Biochemist: We have a nanobody designed against rat beta-crystallin B2, a structural protein of the eye lens.

The target sequence is: ASDHQTQAGKPQPLNPKIIIFEQENFQGHSHELSGPCPNLKETGMEKAGSVLVQAGPWVGYEQANCKGEQFVFEKGEYPRWDSWTSSRRTDSLSSLRPIKVDSQEHKIILYENPNFTGKKMEIVDDDVPSFHAHGYQEKVSSVRVQSGTWVGYQYPGYRGLQYLLEKGDYKDNSDFGAPHPQVQSVRRIRDMQWHQRGAFHPSS

The starting nanobody is: QLQLVESGGGLVQAGGSMRLSCAASGTISKLIVGWHRQAPGKQRELVAKISRRIRIYDDSVKGRFTISRDNTKNTVYLQMNSLKVEDTAVYYCAAWKLGSTEPDYWGQGTQVTVSS

The predicted pose of the binder on its target:
Amino acid sequence: ASDHQTQAGKPQPLNPKIIIFEQENFQGHSHELSGPCPNLKETGMEKAGSVLVQAGPWVGYEQANCKGEQFVFEKGEYPRWDSWTSSRRTDSLSSLRPIKVDSQEHKIILYENPNFTGKKMEIVDDDVPSFHAHGYQEKVSSVRVQSGTWVGYQYPGYRGLQYLLEKGDYKDNSDFGAPHPQVQSVRRIRDMQWHQRGAFHPSS
Amino acid sequence: QLQLVESGGGLVQAGGSMRLSCAASGTISKLIVGWHRQAPGKQRELVAKISRRIRIYDDSVKGRFTISRDNTKNTVYLQMNSLKVEDTAVYYCAAWKLGSTEPDYWGQGTQVTVSS
């Protein structure tokens, strides 16, 4: 950052940045985005071959207007389509947006039945790689994200379809984009929080 | 052999509160520990359980009961608020090894009686 911008010590907002390359391994025509893109075809992009996340996190979608299968892109490199999806062989990526990150203590409640009923599971500030191993064997049909930002997964070990869970309420599985009420692991989003939190300007 | 000892049960009026304790003879940090209850003539049913990572509650007690643990004392607590007559039961502490589908260890139980 320039000396002029940092002289007062004021916090700077996050500046999301993602680059989509049309070929694998960061080759071919590239498209840089710093904000939501509801239709990647309108940028002139023909296909997504690889993805570089310089500042994130981002969520991509199979279809335009943030519809269809979800792909979570955290800071790093995605050199082929199978770097961002494990559910099937596809290179379809049609829309993107930055993820709404909540930096507070992460707390999520998952419920067996729709509308926040049935057996419930509370998770605070930890990742759960297997609901079964920790004694939850039921479906997940509704979710309440009280704080933080989470990613739910269809299978244990953070595998299968990905479901972004931003702060708020999801009264049934269609609200979090799941075709079935099957979520078997959950982790916290890896985000681009300022690493200087608590070190220089605690207020923002 | 891990041993689990419940305490804190007794008689309480409806609407009242009670806290149960389950003291373990060994380390519980890598276990799931929880509570089942058995009312007269009924099957033993899960109430709540806690692991390092999650807390799970049956629908009948959510919003009223809170499970917690203190690893330094190898003890798990069940705070029961807004008690109802139908909460009357013997409450058993149980523990699972991670990945087990059935409890590996059981306590002797403590009676909770909720009077109207």
């Amino acid at each position: 950052a320039s000396d002029h911008q940092t002289q007062a010590g004021k916090p700077q907002p996050l500046n999301p940045k993602i680059i989509i390359f049309e070929q694998e391994n960061f080759q071919g025509h590239s498209h840089e985005l710093s904000g939501p893109c509801p239709n990647l075809k309108e940028t002139g992009m023909e296909k997504a071959g690889s993805v570089l996340v310089q500042a994130g996190p981002w969520v991509g979608y199979e279809q335009a207007n943030c519809k269809g299968e979800q792909f979570v892109f955290e800071k790093g490199e995605y050199p082929r389509w199978d770097s961002w999806t494990s559910s099937r062989r596809t290179d379809s990526l049609s829309s993107l947006r930055p993820i709404k990150v909540d930096s507070q203590e992460h707390k999520i409640i998952l419920y067996e039945n729709p509308n926040f009923t049935g057996k419930k599971m509370e998770i605070v500030d930890d990742d759960v790689p297997s609901f079964h191993a920790h004694g939850y064997q039921e479906k997940v049909s509704s979710v309440r994200v009280q704080s933080g930002t989470w990613v739910g997964y269809q299978y244990p070990g953070y595998r299968g379809l990905q479901y972004l869970l931003e702060k708020g309420d999801y009264k049934d599985n269609s609200d979090f984009g799941a075709p079935h009420p099957q979520v078997q692991s959950v982790r916290r989003i890896r985000d681009m929080q300022w690493h200087q939190r608590g070190a220089f300007h605690p207020s923002s | 052999q891990l041993q689990l000892v419940e305490s804190g049960g007794g008689l309480v009026q409806a609407g009242g509160s009670m806290r149960l304790s389950c003291a373990a003879s060994g380390t519980i940090s890598k276990l799931i520990v929880g509570w089942h209850r058995q009312a007269p003539g009924k099957q033993r049913e899960l109430v709540a359980k806690i692991s390092r990572r999650i807390r799970i509650y049956d629908d009948s007690v959510k919003g009223r009961f809170t499970i917690s643990r203190d690893n330094t004392k190898n003890t798990v607590y069940l705070q029961m608020n807004s008690l109802k007559v139908e909460d009357t039961a013997v409450y058993y502490c149980a523990a699972w090894k991670l990945g087990s589908t059935e409890p590996d260890y059981w306590g002797q139980g403590t009676q909770v009686t909720v009077s109207s």

How does it sit on the target?

Structural biologist: Mostly through CDR2, which runs alongside a target strand. Numbering sequentially along each chain, without an antibody scheme, binder Arg55 and Tyr57 form backbone hydrogen bonds with target Glu122 and Lys120. Binder Ile54 and Ile56 cover a largely hydrophobic patch around target Met121, while binder Arg52 and Arg53 form salt bridges with target Asp126. The binder's Ile32, Lys49, Ser51 and Gly99 gather around target His134 and its neighbours. All structures and outcomes here come from computation, not experiment.

Biochemist: Each round builds on the best design so far, the parent. What does Tyr57 to Gln do?

Structural biologist: The variant is predicted to bind far more weakly. Glutamine keeps the backbone pairing with target Lys120 and adds a hydrogen bond to it, but loses tyrosine's contact with target Glu122. Binder Arg53 also loses its salt bridge. The broad aromatic ring may offer something a polar bond cannot replace.

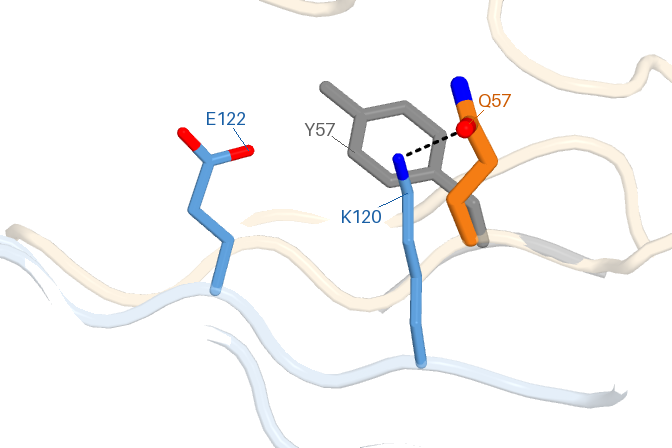
Tyr57 to Gln near target Lys120 and Glu122, with the old side chain gray, the new one orange and target residues blue. In every panel, a dashed line is a polar contact in that particular model; the description keeps to bonds found in a majority of the models.

Biochemist: What about Arg53 to Asn, Ile56 to Gly and Tyr57 to Asp together?

Structural biologist: Much weaker binding is predicted. Asn53 trades the salt bridge to target Asp126 for backbone pairing with Val124. Glycine gives up isoleucine's contacts around target Met121 and Tyr136, and Asp57 loses the backbone bond to target Lys120. Any of these could contribute.

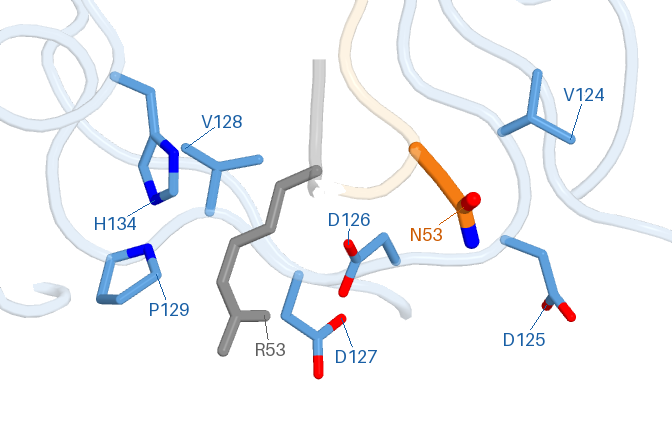
Arg53 to Asn, with target Val124 through Pro129 and His134.

Biochemist: And Ile56 to Tyr alone?

Structural biologist: It too is predicted to bind far more weakly. Isoleucine nestles among target Lys119, Met121, Gly135 and Tyr136. The tyrosine variant cannot be placed reliably, so crowding by the ring is only a guess.

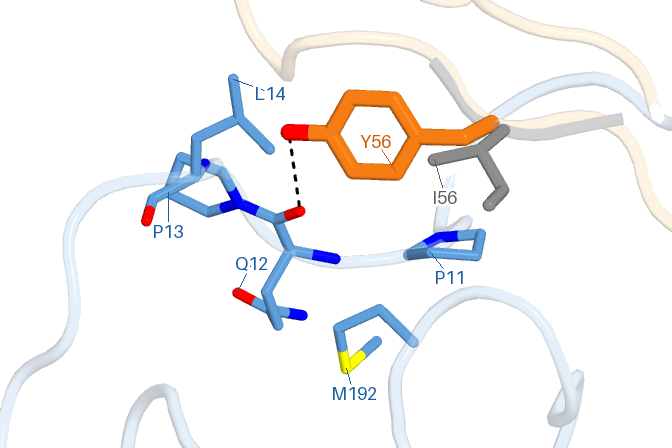
Ile56 to Tyr, with the old binder laid onto the new pose and target Pro11 through Leu14 and Met192 drawn.

Biochemist: How does Ile56 to Met fare?

Structural biologist: Predicted binding is again much weaker. Methionine reaches target Met121, Gly135 and Tyr136 but not Lys119, and binder Lys62 lets go of target Phe116 and Lys120. Being hydrophobic seems insufficient here, and isoleucine's branched shape may matter.

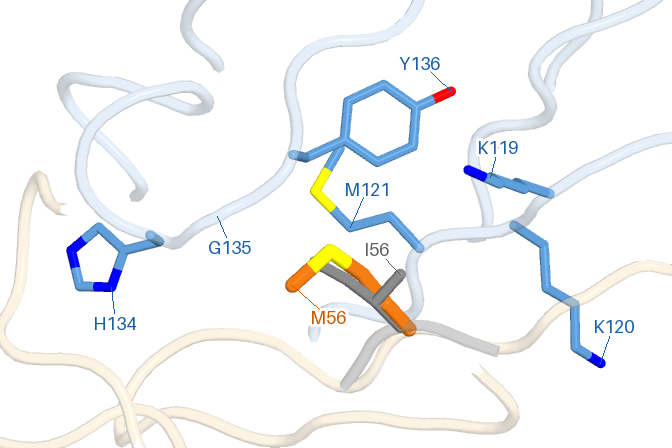
Ile56 to Met among target Lys119, Met121, Gly135 and Tyr136.

Biochemist: And Ile56 to Asp?

Structural biologist: This design is expected to bind far more weakly. It has no dependable placement to interpret, though a charge would plausibly be costly on the patch isoleucine covers.

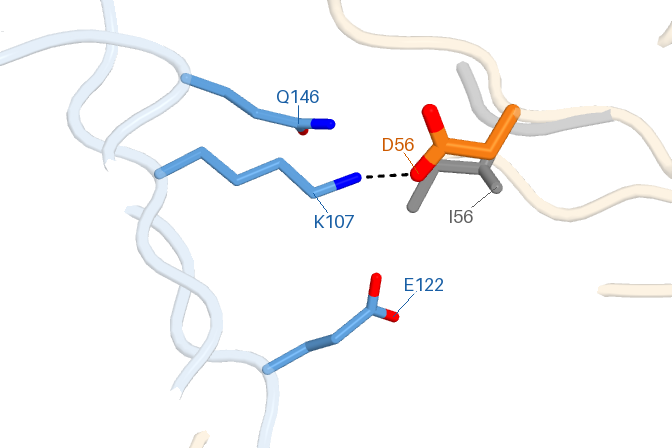
Ile56 to Asp, with the old binder laid onto the new pose and target Lys107, Glu122 and Gln146 drawn.

Biochemist: Suppose Arg53 to Asn comes with Ile54 to Tyr.

Structural biologist: The pair is predicted to bind much more weakly. Tyrosine keeps isoleucine's partners and also reaches target Asp126 and Asp127, but Asn53 only grazes the target and the Arg53 salt bridge is gone. Binder Tyr57 and Lys62 each lose a contact with the strand. A larger side chain can touch more without the whole interface benefiting.

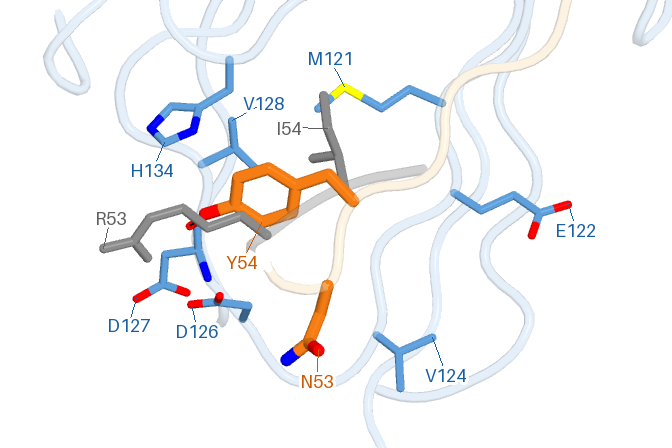
Ile54 to Tyr and Arg53 to Asn near target Met121, Asp126, Asp127, Val128 and His134.

Biochemist: What about Ile32 to Ala with Arg53 to Asn?

Structural biologist: That is predicted to bind more weakly. Alanine no longer reaches target His134, and binder Lys49 shifts from the backbone of target Gly135 to that of His134. Asn53 hydrogen-bonds to the target backbone at Val124 and Asp126 but cannot form a salt bridge. The two effects are not separable.

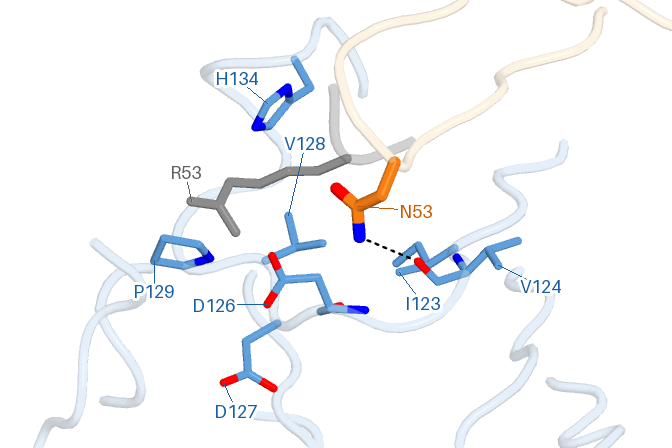
Arg53 to Asn beside target Val124, Asp126, Asp127 and His134.

Biochemist: What happens with Tyr57 to Arg?

Structural biologist: Modelled binding is far weaker. Tyrosine lies against target Lys120 and Glu122, whereas the arginine variant's position is too uncertain for contacts to explain the drop.

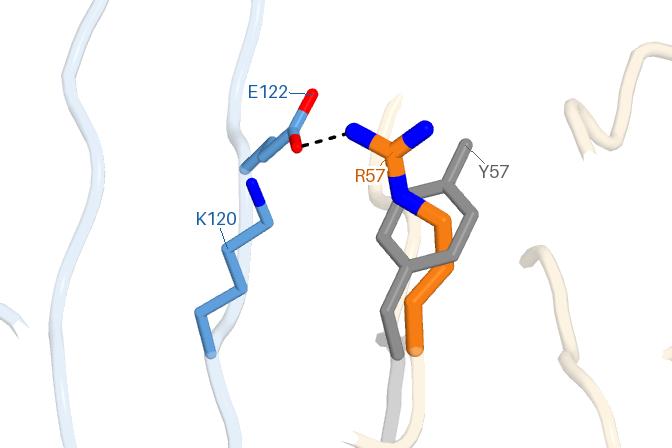
Tyr57 to Arg, with target Lys120 and Glu122.

Biochemist: And Arg55 to Lys?

Structural biologist: It is predicted to bind more tightly and becomes the parent. Both residues are positive and make the same backbone bond with target Glu122, so the contacts do not explain the gain.

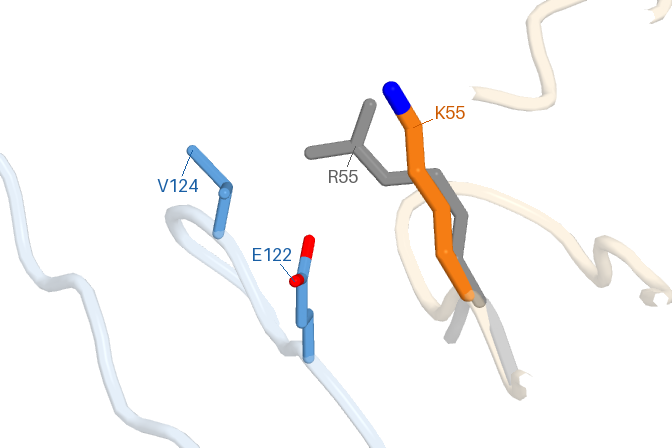
Arg55 to Lys beside target Glu122 and Val124.

Biochemist: With Lys55 in place, what does Ile32 to His do?

Structural biologist: The prediction is much weaker binding. Isoleucine rests against target His134, which the new histidine only brushes. Binder Gly99 loses its backbone bond to target Ala133, and binder Lys49 again leaves target Gly135. Ile32 may help seat its neighbours against this helical stretch.

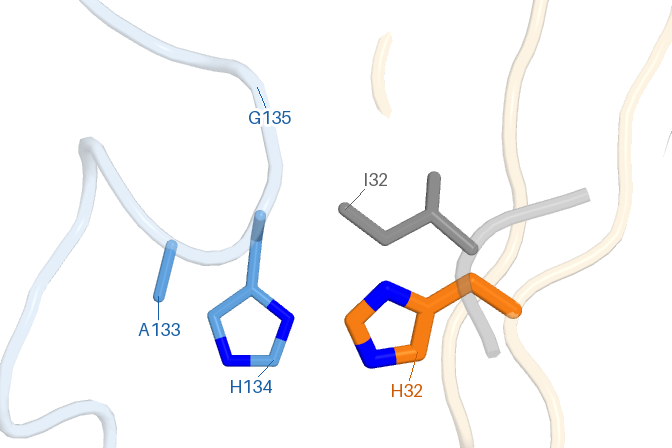
Ile32 to His near target Ala133, His134 and Gly135.

Biochemist: How about Lys55 to Leu?

Structural biologist: Predicted binding is essentially unchanged, so lysine stays. The backbone bond to target Glu122 persists, and binder Arg52 and Asp59 gain hydrogen bonds to target Ser204 and Gly118 without evident benefit. Position 55 apparently needs no positive charge.

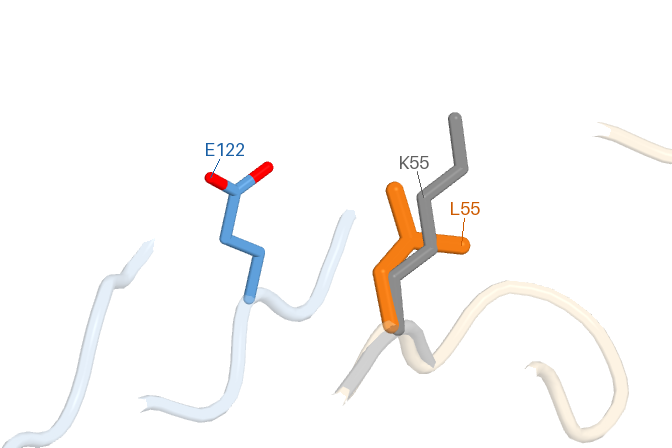
Lys55 to Leu beside target Glu122.

Biochemist: And Lys49 to Asn with Ile54 to Thr?

Structural biologist: That combination is predicted to bind far more weakly. Asn49 bonds to the target backbone at His134 instead of Gly135. Threonine still touches target Met121 and Ile123 but loses Val128 and His134. A smaller, more polar residue probably suits that patch poorly, though either change could be responsible.

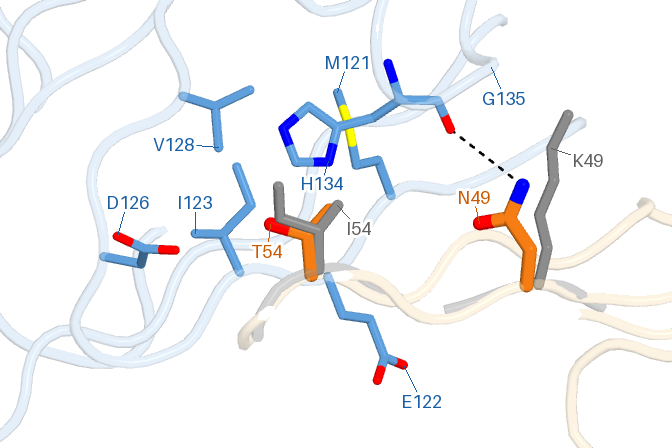
Ile54 to Thr and Lys49 to Asn near target Met121, Ile123, Val128, His134 and Gly135.

Biochemist: What of Lys30 to Asp with Ser100 to Gln?

Structural biologist: It probably binds more weakly, by the prediction, and is not kept. Neither position has a steady hold on the target before or after. Binder Ile54 loses contact with target Ile123, so any effect seems indirect.

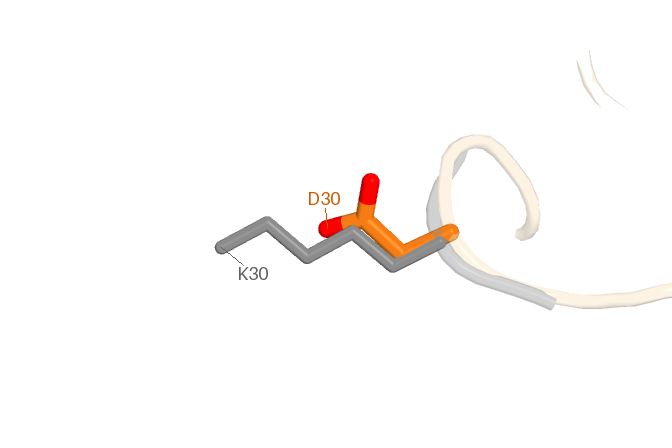
Lys30 to Asp, with no target residue close enough to draw.

Biochemist: What does Arg52 to Gly with Lys55 to Phe give?

Structural biologist: Tighter predicted binding, and both changes enter the parent. Glycine forfeits arginine's contacts with target Asp126, Asp127 and His134. Phenylalanine keeps the backbone bond to target Glu122 and now also lies against that residue. Binder Asp59 gains a bond to target Gly118, while binder Ile56 loses touch with target Gly135. The ring's extra coverage of the strand is a plausible cause, but this round does not isolate it.

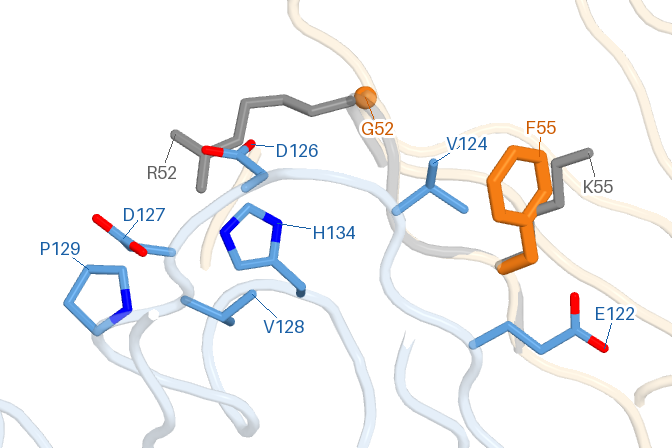
Lys55 to Phe and Arg52 to Gly near target Glu122, Val124, Asp126, Asp127 and His134.

Biochemist: And Ser29 to Ala, Lys30 to Glu and Gly52 to Arg?

Structural biologist: This version is predicted to bind slightly more tightly, so all three carry forward. Arg52 regains its salt bridge to target Asp126 and its bond to the Asp127 backbone, and binder Ile56 meets target Gly135 again. Positions 29 and 30 make no lasting contact either way, which suggests, without proving, that arginine supplies the gain.

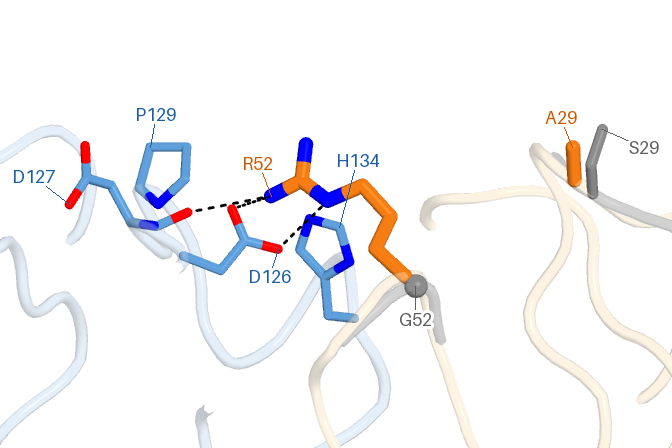
Gly52 to Arg and Ser29 to Ala, with target Asp126, Asp127, Pro129 and His134.

Biochemist: How does Tyr57 to Trp compare?

Structural biologist: It is expected to bind more weakly. Tryptophan keeps tyrosine's contacts with target Lys120 and adds Glu122. However, binder Phe55 no longer rests on Glu122, and binder Lys62 loses target Phe116 and Lys120. The bigger ring may displace its neighbours.

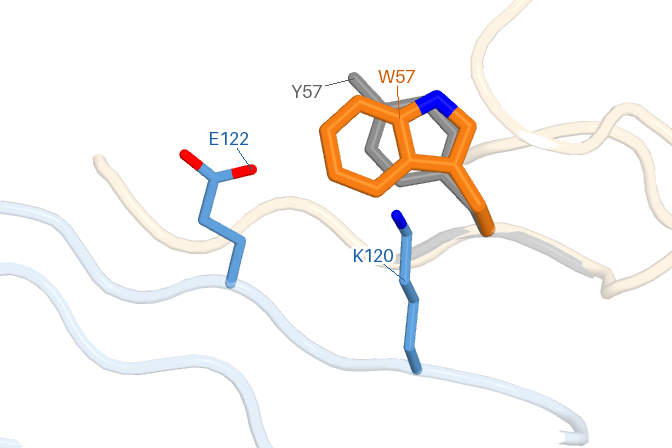
Tyr57 to Trp beside target Lys120 and Glu122.

Biochemist: And Ser51 to His?

Structural biologist: Weaker binding is predicted. Histidine still touches target His134 but lacks serine's hydrogen bond to it. Binder Ile32 loses that same residue, and binder Lys49 slips off target Gly135, suggesting there is little room here.

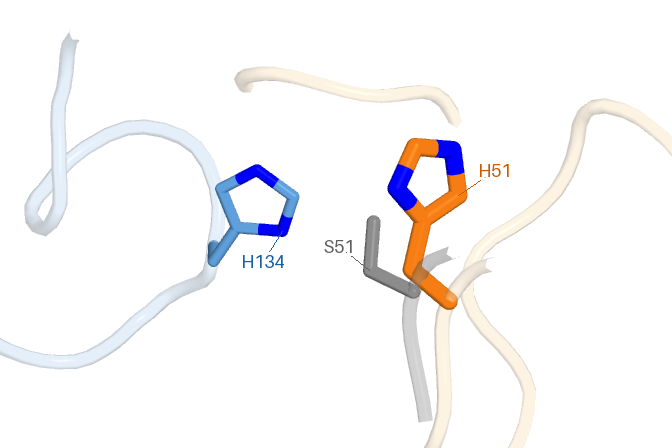
Ser51 to His beside target His134.

Biochemist: What about Ile32 to Thr with Arg53 to Met?

Structural biologist: The result is predicted to bind far more weakly. In this parent, Arg53 pairs with the backbone of target Val124 and forms a salt bridge with Asp125. Methionine keeps the pairing but not the bridge. Thr32 loses target His134, as does binder Leu98, and binder Lys49 loses target Gly135. Both changes may be costly.

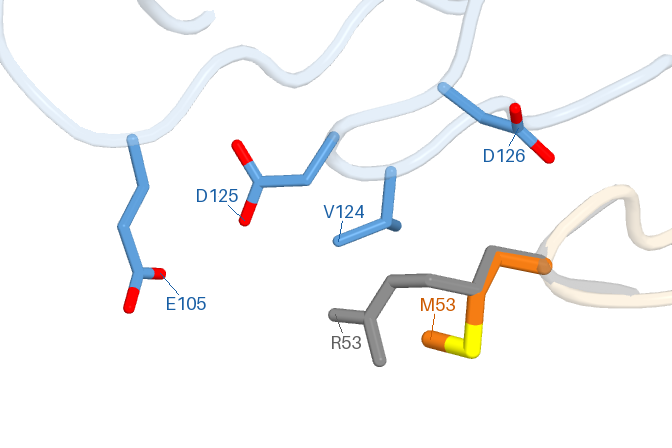
Arg53 to Met near target Glu105, Val124, Asp125 and Asp126.

Biochemist: Which design comes out best overall?

Structural biologist: The one carrying Ser29 to Ala, Lys30 to Glu and Arg55 to Phe, with Arg52 restored. It is predicted to bind far more tightly than the start, and its interface is modelled with confidence.

Its sequence is: QLQLVESGGGLVQAGGSMRLSCAASGTIAELIVGWHRQAPGKQRELVAKISRRIFIYDDSVKGRFTISRDNTKNTVYLQMNSLKVEDTAVYYCAAWKLGSTEPDYWGQGTQVTVSS

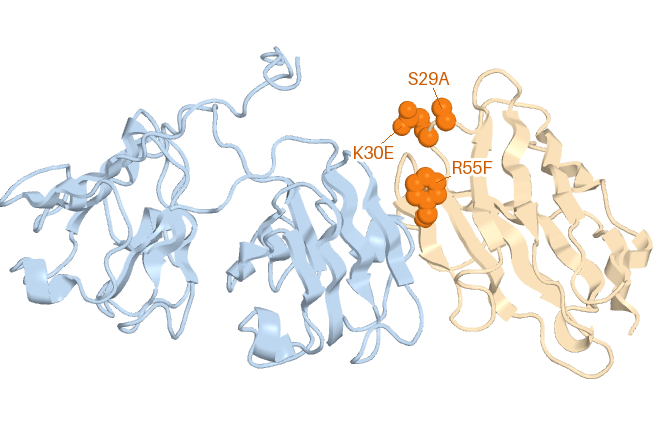
The final complex, with the target pale blue, the binder pale orange and side chains that differ from the start as orange spheres.

Biochemist: So what does this target want from a binder?

Structural biologist: The predictions favor a CDR2 that pairs with the target strand, with binder positions 53, 55 and 57 bonded to the backbone of target Val124, Glu122 and Lys120. Between them, isoleucines at 54 and 56 cover the patch around target Met121. Tyrosine is preferred at 57 over glutamine, arginine or tryptophan. Position 55 is more tolerant, and the best design has phenylalanine there, lying across target Glu122 and Val124.

They also favor arginines at binder 52 and 53 facing target Asp126 and Asp125, although Arg52 appears dispensable and Arg53 is only ever replaced alongside other changes. Around target His134 and Gly135, they favor the binder's hydrophobic Ile32, small hydrogen-bonding Ser51 and long Lys49.

They argue against replacing Ile56, even with methionine, against adding bulk at 51 or 57, and, less certainly, against small or polar residues at 32 and 54. A new contact seems to be worth little here if neighbouring residues lose theirs.